Designing a minibinder for ribosomal protein bL21

The starting design is a 93-residue minibinder that lays four strands and their neighbouring loops against bacterial large ribosomal subunit protein bL21.

Target sequence: MDKFAVIRIGGKQYRVSEGEEILVDKLTDLKTLPEVLLIADGEKVEIGKPVLTKSKVTLKVVTEVEKGEKIDIFKYKAKSRERRHVGFRPKYTRLLVQKISN

Starting design: GIDEKVKELMKRLEKKYGMTLVFEKPDLYLLELDLSKDPKERDEVFIAAFKDEETGKWEKRSLKIMDAESSKEREKLREEVAKEFEEEFDKLQ

Predicted starting complex, target first:
């Protein structure tokens, strides 16, 4: 089993491995540090209580803002009998996972 | 005892949801349900039960993993797994 970690950053959790790029919700502060919640490497598992304070996951910003696929939102206004398409593209930050260390 | 009840709970959930046993020892169980469609859209839930060596008490963790574009249906399933685990675990107290 390859080594991986579960981190929390920007309010969500992500499974990460060294050398992997991940797409997270857009970070308003690009210096935000991840919290490490779990590390597994096939020989043992460390689980945070709630975080592993001595563990570190190093991230590099690859793309500060990356827009996702457009999502159509239909709105129907009964009083005006108007139908609308509201387009929305969620925004993400792409990060490279450089190192997972205990 | 509580140790056997925790083991039975984890085995029951493993069967019910088709989870993978990632790691097992007498005082730690880690299960994963991987719902990912492809490598760029991770969609998983982990549940873990582990015994605190200092207190001797079992603790629970649920970790819900969702990369960018998970479906609403998979989101519901992850929430269902985590909720059932945490509720059933709390009944063992």
């Amino acid at each position: 089993m390859d080594k991986f970690a579960v981190i929390r950053i920007g309010g969500k959790q992500y499974r990460v491995s060294e050398g992997e790029e991940i797409l997270v919700d857009k970070l308003t502060d690009l210096k935000t540090l991840p919290e490490v919640l779990l590390i597994a490497d096939g020989e043992k598992v460390e689980i945070g209580k709630p975080v592993l304070t001595k563990s570190k996951v190093t991230l590099k910003v690859v793309t500060e803002v990356e827009k996702g696929e457009k999502i159509d939102i239909f709105k129907y206004k009964a009083k005006s009998r108007e139908r609308r398409h509201v387009g929305f593209r969620p925004k993400y930050t792409r990060l490279l996972v450089q190192k997972i260390s205990n | 005892g509580i140790d056997e009840k925790v083991k039975e709970l984890m085995k029951r959930l493993e069967k019910k949801y088709g989870m993978t046993l990632v790691f097992e020892k007498p005082d730690l169980y880690l299960l994963e349900l991987d719902l990912s469609k492809d490598p760029k859209e991770r969609d998983e839930v982990f549940i873990a039960a582990f015994k605190d060596e200092e207190t001797g008490k079992w603790e629970k963790r649920s970790l819900k993993i969702m990369d960018a574009e998970s479906s609403k249906e998979r989101e519901k399933l992850r929430e269902e797994v985590a909720k059932e685990f945490e509720e059933e675990f709390d009944k063992l107290q």

Target residues are always marked as such; all others belong to the binder. On one side, Phe23, Leu28, Leu30 and Phe50 cover a patch around target Val45 and Ile47. Phe46, Leu63 and Ile65 gather around target Val6. Salt bridges join Glu32 and Glu44 to target Arg15, Arg42 to target Glu20, and Asp52 to target Lys49.

Every structure, gain, loss and neutral effect here is a computational estimate, not a measurement. Each trial modifies the current lead, initially the starting design.

What happens with Leu28Ala + Arg42Lys + Val81Ile?

Result: Predicted affinity falls sharply, and no reliable binding arrangement emerges. Leu28 had rested on target Ile47 and Arg42 had paired with target Glu20, while Val81 had no steady contact. Lysine keeps the charge, so alanine's lost bulk is a plausible cause.

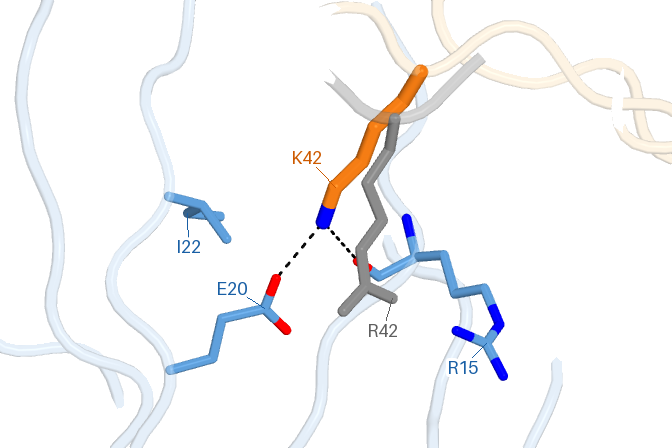
Arg42Lys near target Arg15, Glu20 and Ile22, with the old side chain gray, the new one orange and target residues blue. Only one of the repeated predictions is pictured each time, with dashes for its possible hydrogen bonds; some don't hold up in repeat predictions, and the text doesn't count them.

How does Phe46Val + Asp52Gly + Arg61Ala + Lys64Thr fare?

Result: It is predicted to be strongly deleterious, leaving the binder's placement uncertain. It removes the ring against target Phe4 and Val6, the charge facing target Lys49, and the arginine bonded to target Gly48's backbone. Any of these could matter.

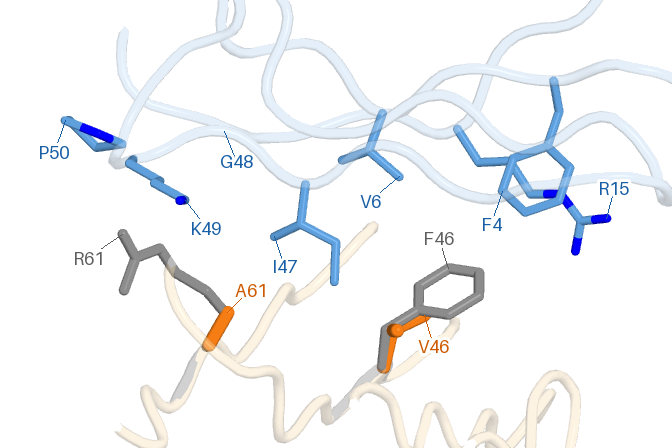
Arg61Ala and Phe46Val, laid onto the earlier design's pose, near target Phe4, Val6, Ile47 and Gly48.

What about Phe23Asp + Glu44Asp + Lys64Tyr?

Result: It scores far below the current lead, with no dependable complex. Phe23 had lain across target Glu43, Lys44 and Val45, where aspartate probably packs poorly. The shorter Asp44 may also struggle to reach target Arg15.

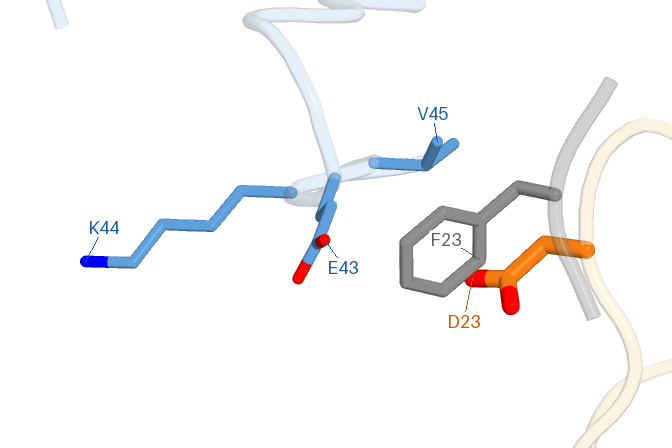
Phe23Asp beside target Glu43, Lys44 and Val45.

Where does Ile47Leu + Phe50Gln + Ile65Val + Ser71Thr take the design?

Result: The modelled interaction gets much weaker. Gln50 only grazes target Ile47, whereas phenylalanine covered target Ile47 and Lys49. Val65 keeps its partners, binder positions 47 and 71 make no steady contact, and new contacts appear elsewhere, so the size of the loss is unexplained.

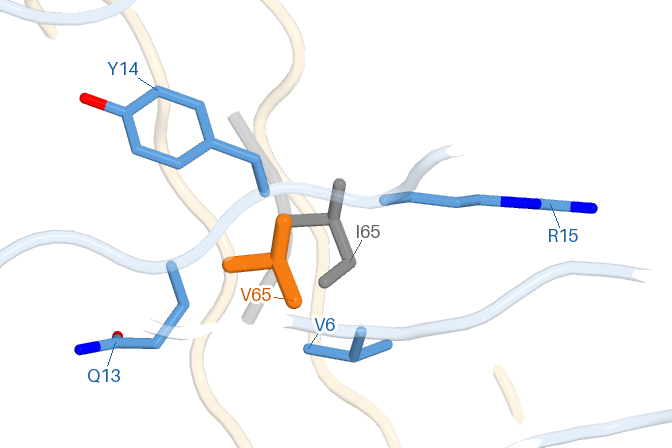
Ile65Val among target Val6, Gln13, Tyr14 and Arg15.

What follows from Phe23Ala + Glu44Asp + Phe46His?

Result: The predicted effect is strongly negative. Ala23 scarcely reaches target Glu43 and Val45, Asp44 loses the salt bridge to target Arg15, and His46 keeps target Phe4 but loses target Val6. Leu28 also leaves target Ile47. Smaller side chains apparently thin the interface in several places.

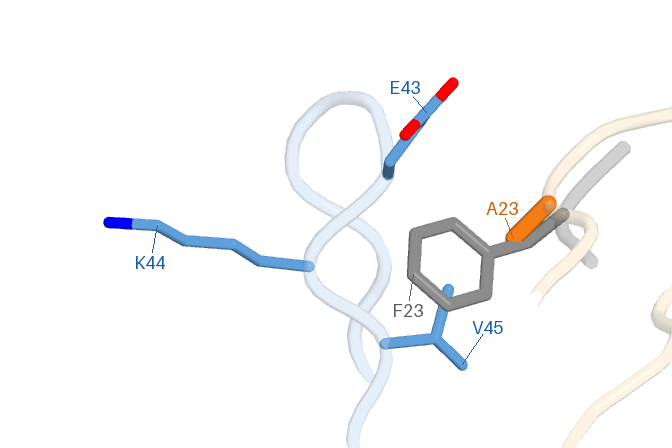
Phe23Ala beside target Glu43, Lys44 and Val45.

How does the design respond to Arg42Gln + Ile65Ser + Met66Asn?

Result: Predicted affinity falls steeply, and the binder cannot be placed reliably. Gln42 lacks the charge that paired with target Glu20, and Ser65 offers little nonpolar surface for target Val6 and Tyr14. Both seem likelier causes than replacing the lightly engaged Met66.

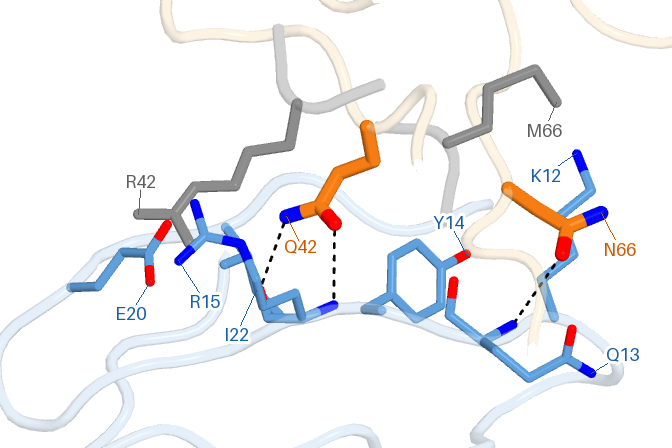
Met66Asn and Arg42Gln near target Lys12, Tyr14, Arg15 and Glu20.

What would you expect from Leu28Lys + Glu32Met + Phe50Gln?

Result: It is predicted to be beneficial and becomes the current lead. Lys28 and Gln50 add hydrogen bonds to the backbones of target Val45 and Ile47, respectively, while still packing there. Long side chains with polar tips may suit this strand. Met32 trades the salt bridge with target Arg15 for contact with target Met1. Phe50Gln also appeared in a losing combination, so its companions matter.

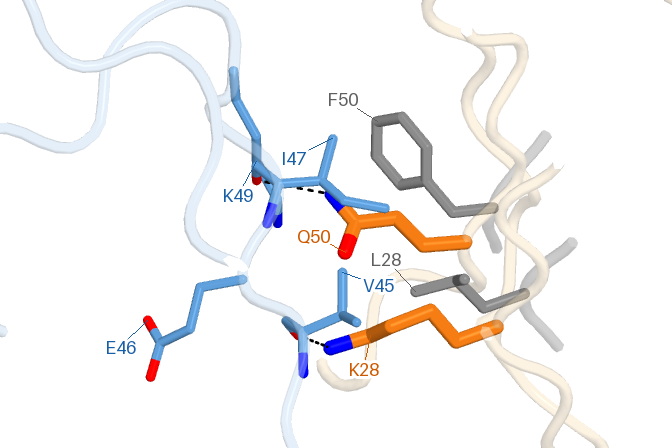
Leu28Lys and Phe50Gln along target Val45, Glu46, Ile47 and Lys49.

What does Lys28His + Gln50Phe + Asp52Glu do?

Result: It scores below the current lead. Both new backbone hydrogen bonds disappear, and His28 only brushes target Val45 and Ile47. Phe50 packs against target Ile47 and Lys49, and Glu52 preserves the salt bridge, which casts suspicion on His28.

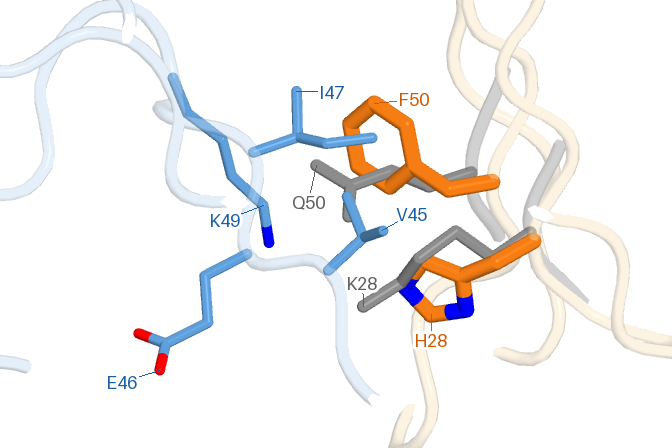
Gln50Phe and Lys28His along target Val45, Glu46, Ile47 and Lys49.

How does Leu63Tyr + Ile65Thr + Met66Tyr compare?

Result: Predicted affinity rises, and all three replacements carry forward. Tyr63 retains target Val6, Leu37 and Leu38 and adds target Gln13. Thr65 adds target Arg15, and Tyr66 settles against target Lys12, which methionine only skimmed. Broader coverage of this strand may explain the gain.

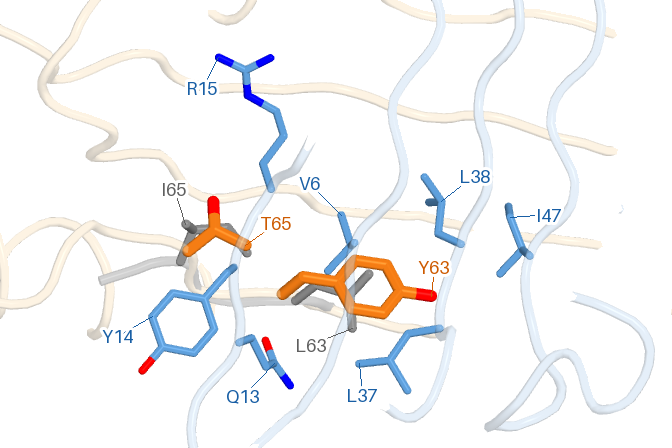
Leu63Tyr and Ile65Thr near target Val6, Gln13, Arg15, Leu37 and Leu38.

What comes of Tyr29Met + Glu44Trp + Ala48Phe + Tyr63Trp?

Result: The predicted effect is negative. Phe48 gains packing on target Ile47, but Trp44 cannot form a salt bridge with target Arg15, and Trp63 exchanges target Val6, Gln13 and Leu37 for target Ile47. Lys28 also loses target Val45, suggesting that the added bulk disturbs the fit.

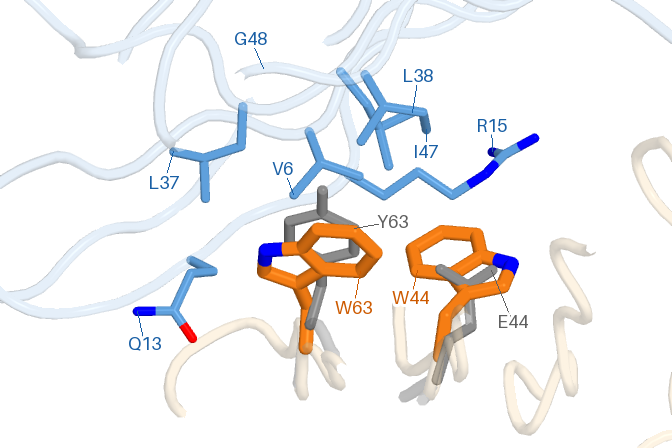
Tyr63Trp and Glu44Trp near target Val6, Arg15, Leu38 and Ile47.

And what of Lys28Met + Glu44Arg + Phe46Asn + Tyr63Phe?

Result: It scores far below the current lead and yields no trustworthy arrangement. Met28 cannot donate lysine's hydrogen bond to target Val45, Asn46 lacks the ring that met target Phe4, and Arg44 probably repels target Arg15.

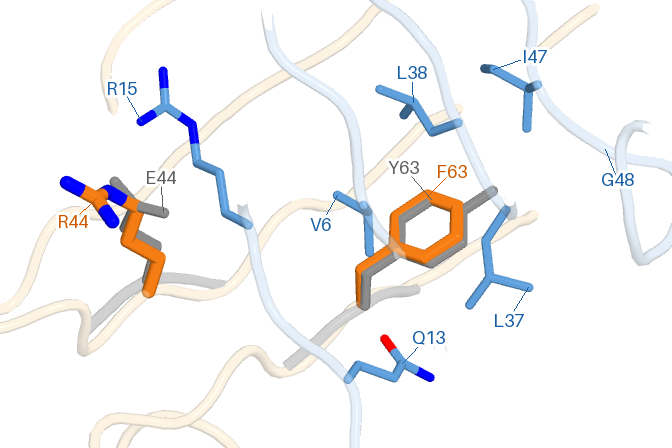
Tyr63Phe and Glu44Arg near target Val6, Gln13, Arg15 and Leu38.

What is the effect of Arg42Lys + Thr65Ile + Ala68Ile + Arg78Lys?

Result: The modelled interaction gets stronger, making this the current lead. Lys42 keeps the salt bridge to target Glu20 and adds a hydrogen bond to target Arg15's backbone. Ile65 meets target Val6, Tyr14 and Arg15, Ile68 takes alanine's place against target Tyr92, and position 78 has no steady partner. The hydrogen bond and extra nonpolar surface may both contribute.

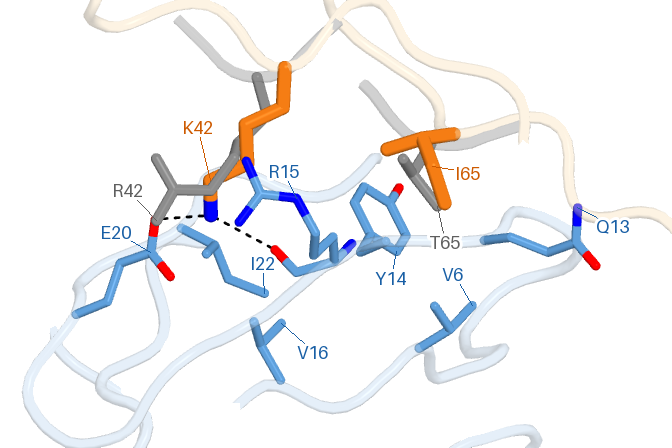
Thr65Ile and Arg42Lys near target Val6, Tyr14, Arg15 and Glu20.

How does Val22Ile + Lys64Leu + Ile65Thr fare?

Result: It is predicted to be neutral, so the current lead stays. Ile22 gains packing on target Met1, while Thr65 loses target Val6. Position 64 bonds to target Gln13 through its own backbone, which leucine preserves.

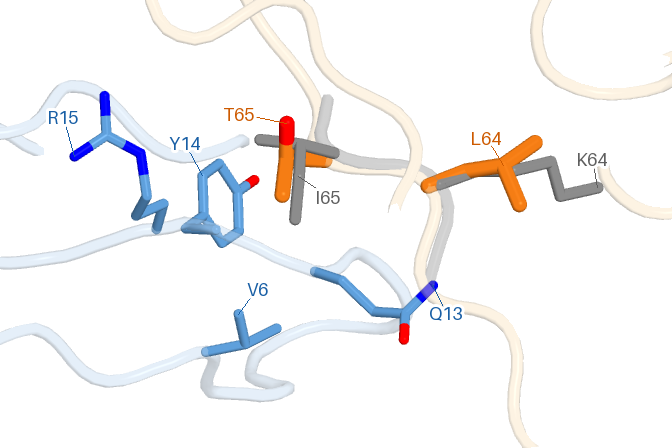
Ile65Thr and Lys64Leu near target Val6, Gln13, Tyr14 and Arg15.

What happens with Leu30Phe + Asp52Leu + Tyr66Thr?

Result: Predicted affinity falls a long way, with no convincing complex. Phe30 may crowd leucine's site against target Leu38 and Val45, and Thr66 lacks the ring that covered target Lys12 and Tyr14. Removing the charge opposite target Lys49 again accompanies a large loss, though never in isolation.

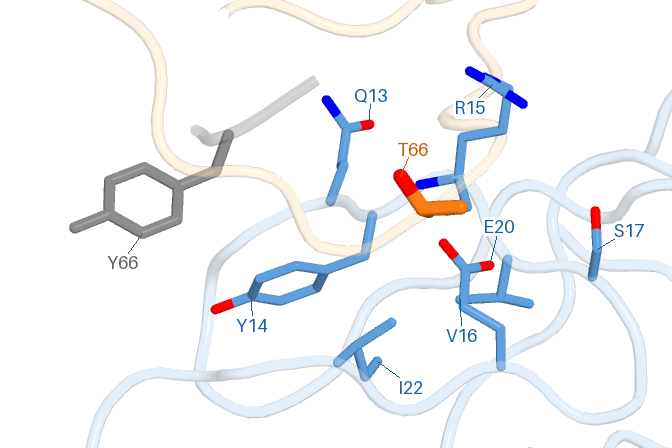
Tyr66Thr, laid onto the earlier design's pose, with target Gln13, Tyr14, Arg15 and Glu20.

What about Gln50Gly + Glu59Gln + Lys64Tyr?

Result: It scores about level with the current lead and is not kept. Gly50 gives up the hydrogen bond and most packing with target Ile47, but Arg61 now contacts that residue, perhaps compensating. Position 59 had little contact to lose, and Tyr64 retains the backbone bond to target Gln13.

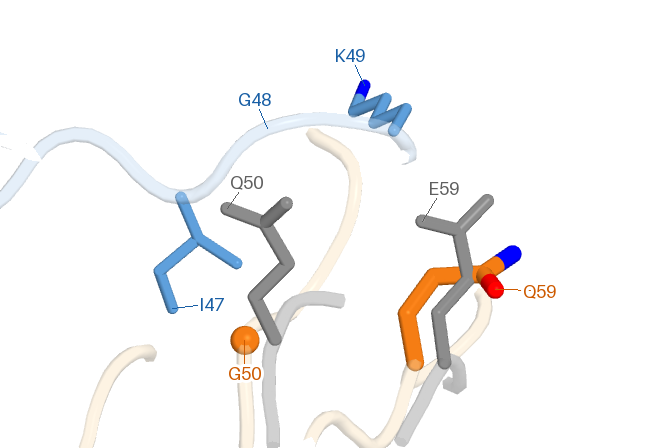
Gln50Gly and Glu59Gln beside target Ile47, Gly48 and Lys49.

Where does Phe23Met + Glu44Val + Phe46Tyr take the design?

Result: Predicted affinity holds steady, and the current lead remains. Met23 keeps target Val45 but loses target Lys44. Val44 forfeits the salt bridge to target Arg15, while Tyr46 gains a hydrogen bond to that arginine, possibly offsetting the loss.

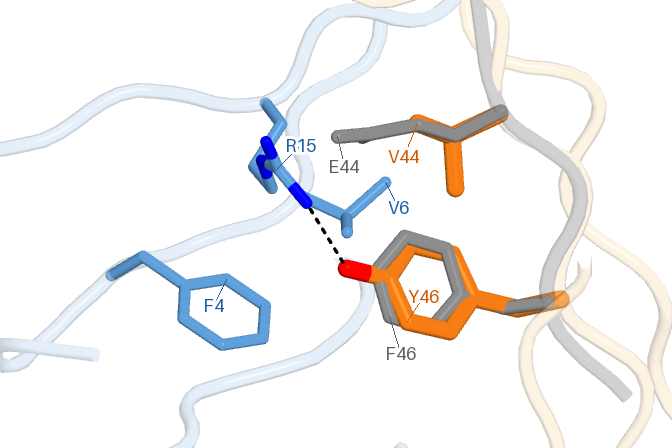
Phe46Tyr and Glu44Val near target Phe4, Val6 and Arg15.

What follows from Gln50Phe + Arg61Asn + Tyr66Glu?

Result: The predicted effect is neutral, and nothing carries forward. Phe50 exchanges a hydrogen bond for packing on target Lys49. Asn61 still bonds to target Gly48 but loses target Lys49 and Pro50. Glu66 keeps tyrosine's contacts and adds a salt bridge to target Lys12, so gains and losses may cancel.

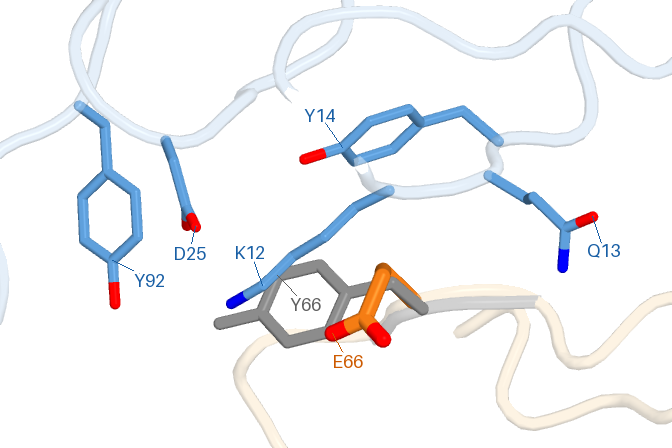
Tyr66Glu near target Lys12, Gln13 and Tyr14.

How does Gln50Phe + Tyr63Leu + Ile68Ala compare?

Result: The modelled interaction is about as strong, leaving the current lead in place. Phe50 again covers target Ile47 and Lys49, while Leu63 and Ala68 keep their predecessors' partners. All three restore starting residues, suggesting that the earlier gains rest mainly on other replacements.

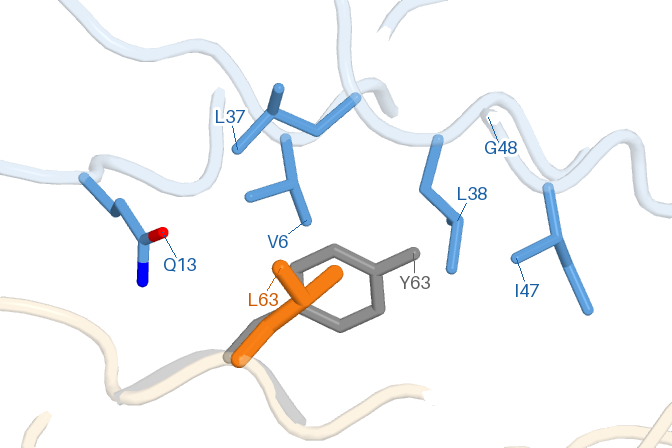
Tyr63Leu near target Val6, Gln13, Leu37 and Leu38.

What would you expect from Phe23Tyr + Gln50Leu + Ile68Val?

Result: It is predicted to be neutral and is not adopted. Tyr23 packs as phenylalanine did, Leu50 covers target Ile47 and Lys49 without glutamine's hydrogen bond, and Val68 touches target Leu23 and Tyr92. Asp52 loses its salt bridge, so that pairing appears dispensable here.

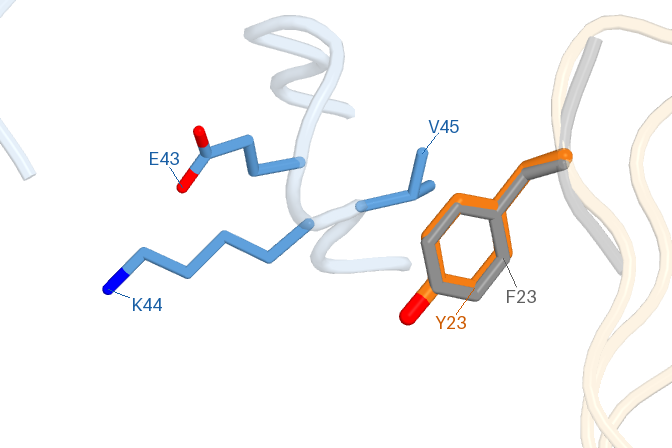
Phe23Tyr beside target Glu43, Lys44 and Val45.

The best design overall comes from the twelfth trial. It scores far above the start, has a confidently predicted interface, and carries Leu28Lys + Glu32Met + Arg42Lys + Phe50Gln + Leu63Tyr + Met66Tyr + Ala68Ile + Arg78Lys.

Final design: GIDEKVKELMKRLEKKYGMTLVFEKPDKYLLMLDLSKDPKEKDEVFIAAQKDEETGKWEKRSYKIYDIESSKEREKLKEEVAKEFEEEFDKLQ

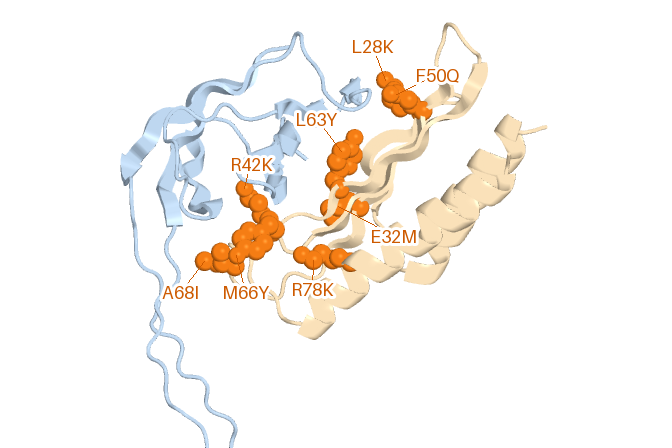
The final complex, with the target pale blue, the binder pale orange and side chains that differ from the start as orange spheres.

What, then, does this target want? Because replacements came in groups, individual preferences are inferences. Along target Leu38, Val45 and Ile47, the predictions favor a sizeable hydrophobic or aromatic residue at 23, leucine at 30, and lysine at 28, which both packs and bonds to the backbone. Around target Phe4, Val6 and Tyr14, they favor phenylalanine or tyrosine at 46, leucine or tyrosine at 63, and isoleucine or threonine at 65. They also favor a positive residue at 42 facing target Glu20, a polar partner for target Arg15 from Glu44 or Tyr46, tyrosine or glutamate at 66 beside target Lys12, and, tentatively, aspartate at 52. Positions 50, 64 and 68 tolerate variety.

The predictions disfavor combinations that put small or markedly polar residues at 23 or 46, strip the charge from 42 or 52, crowd the sheet with tryptophans, or set arginine at 44 opposite target Arg15.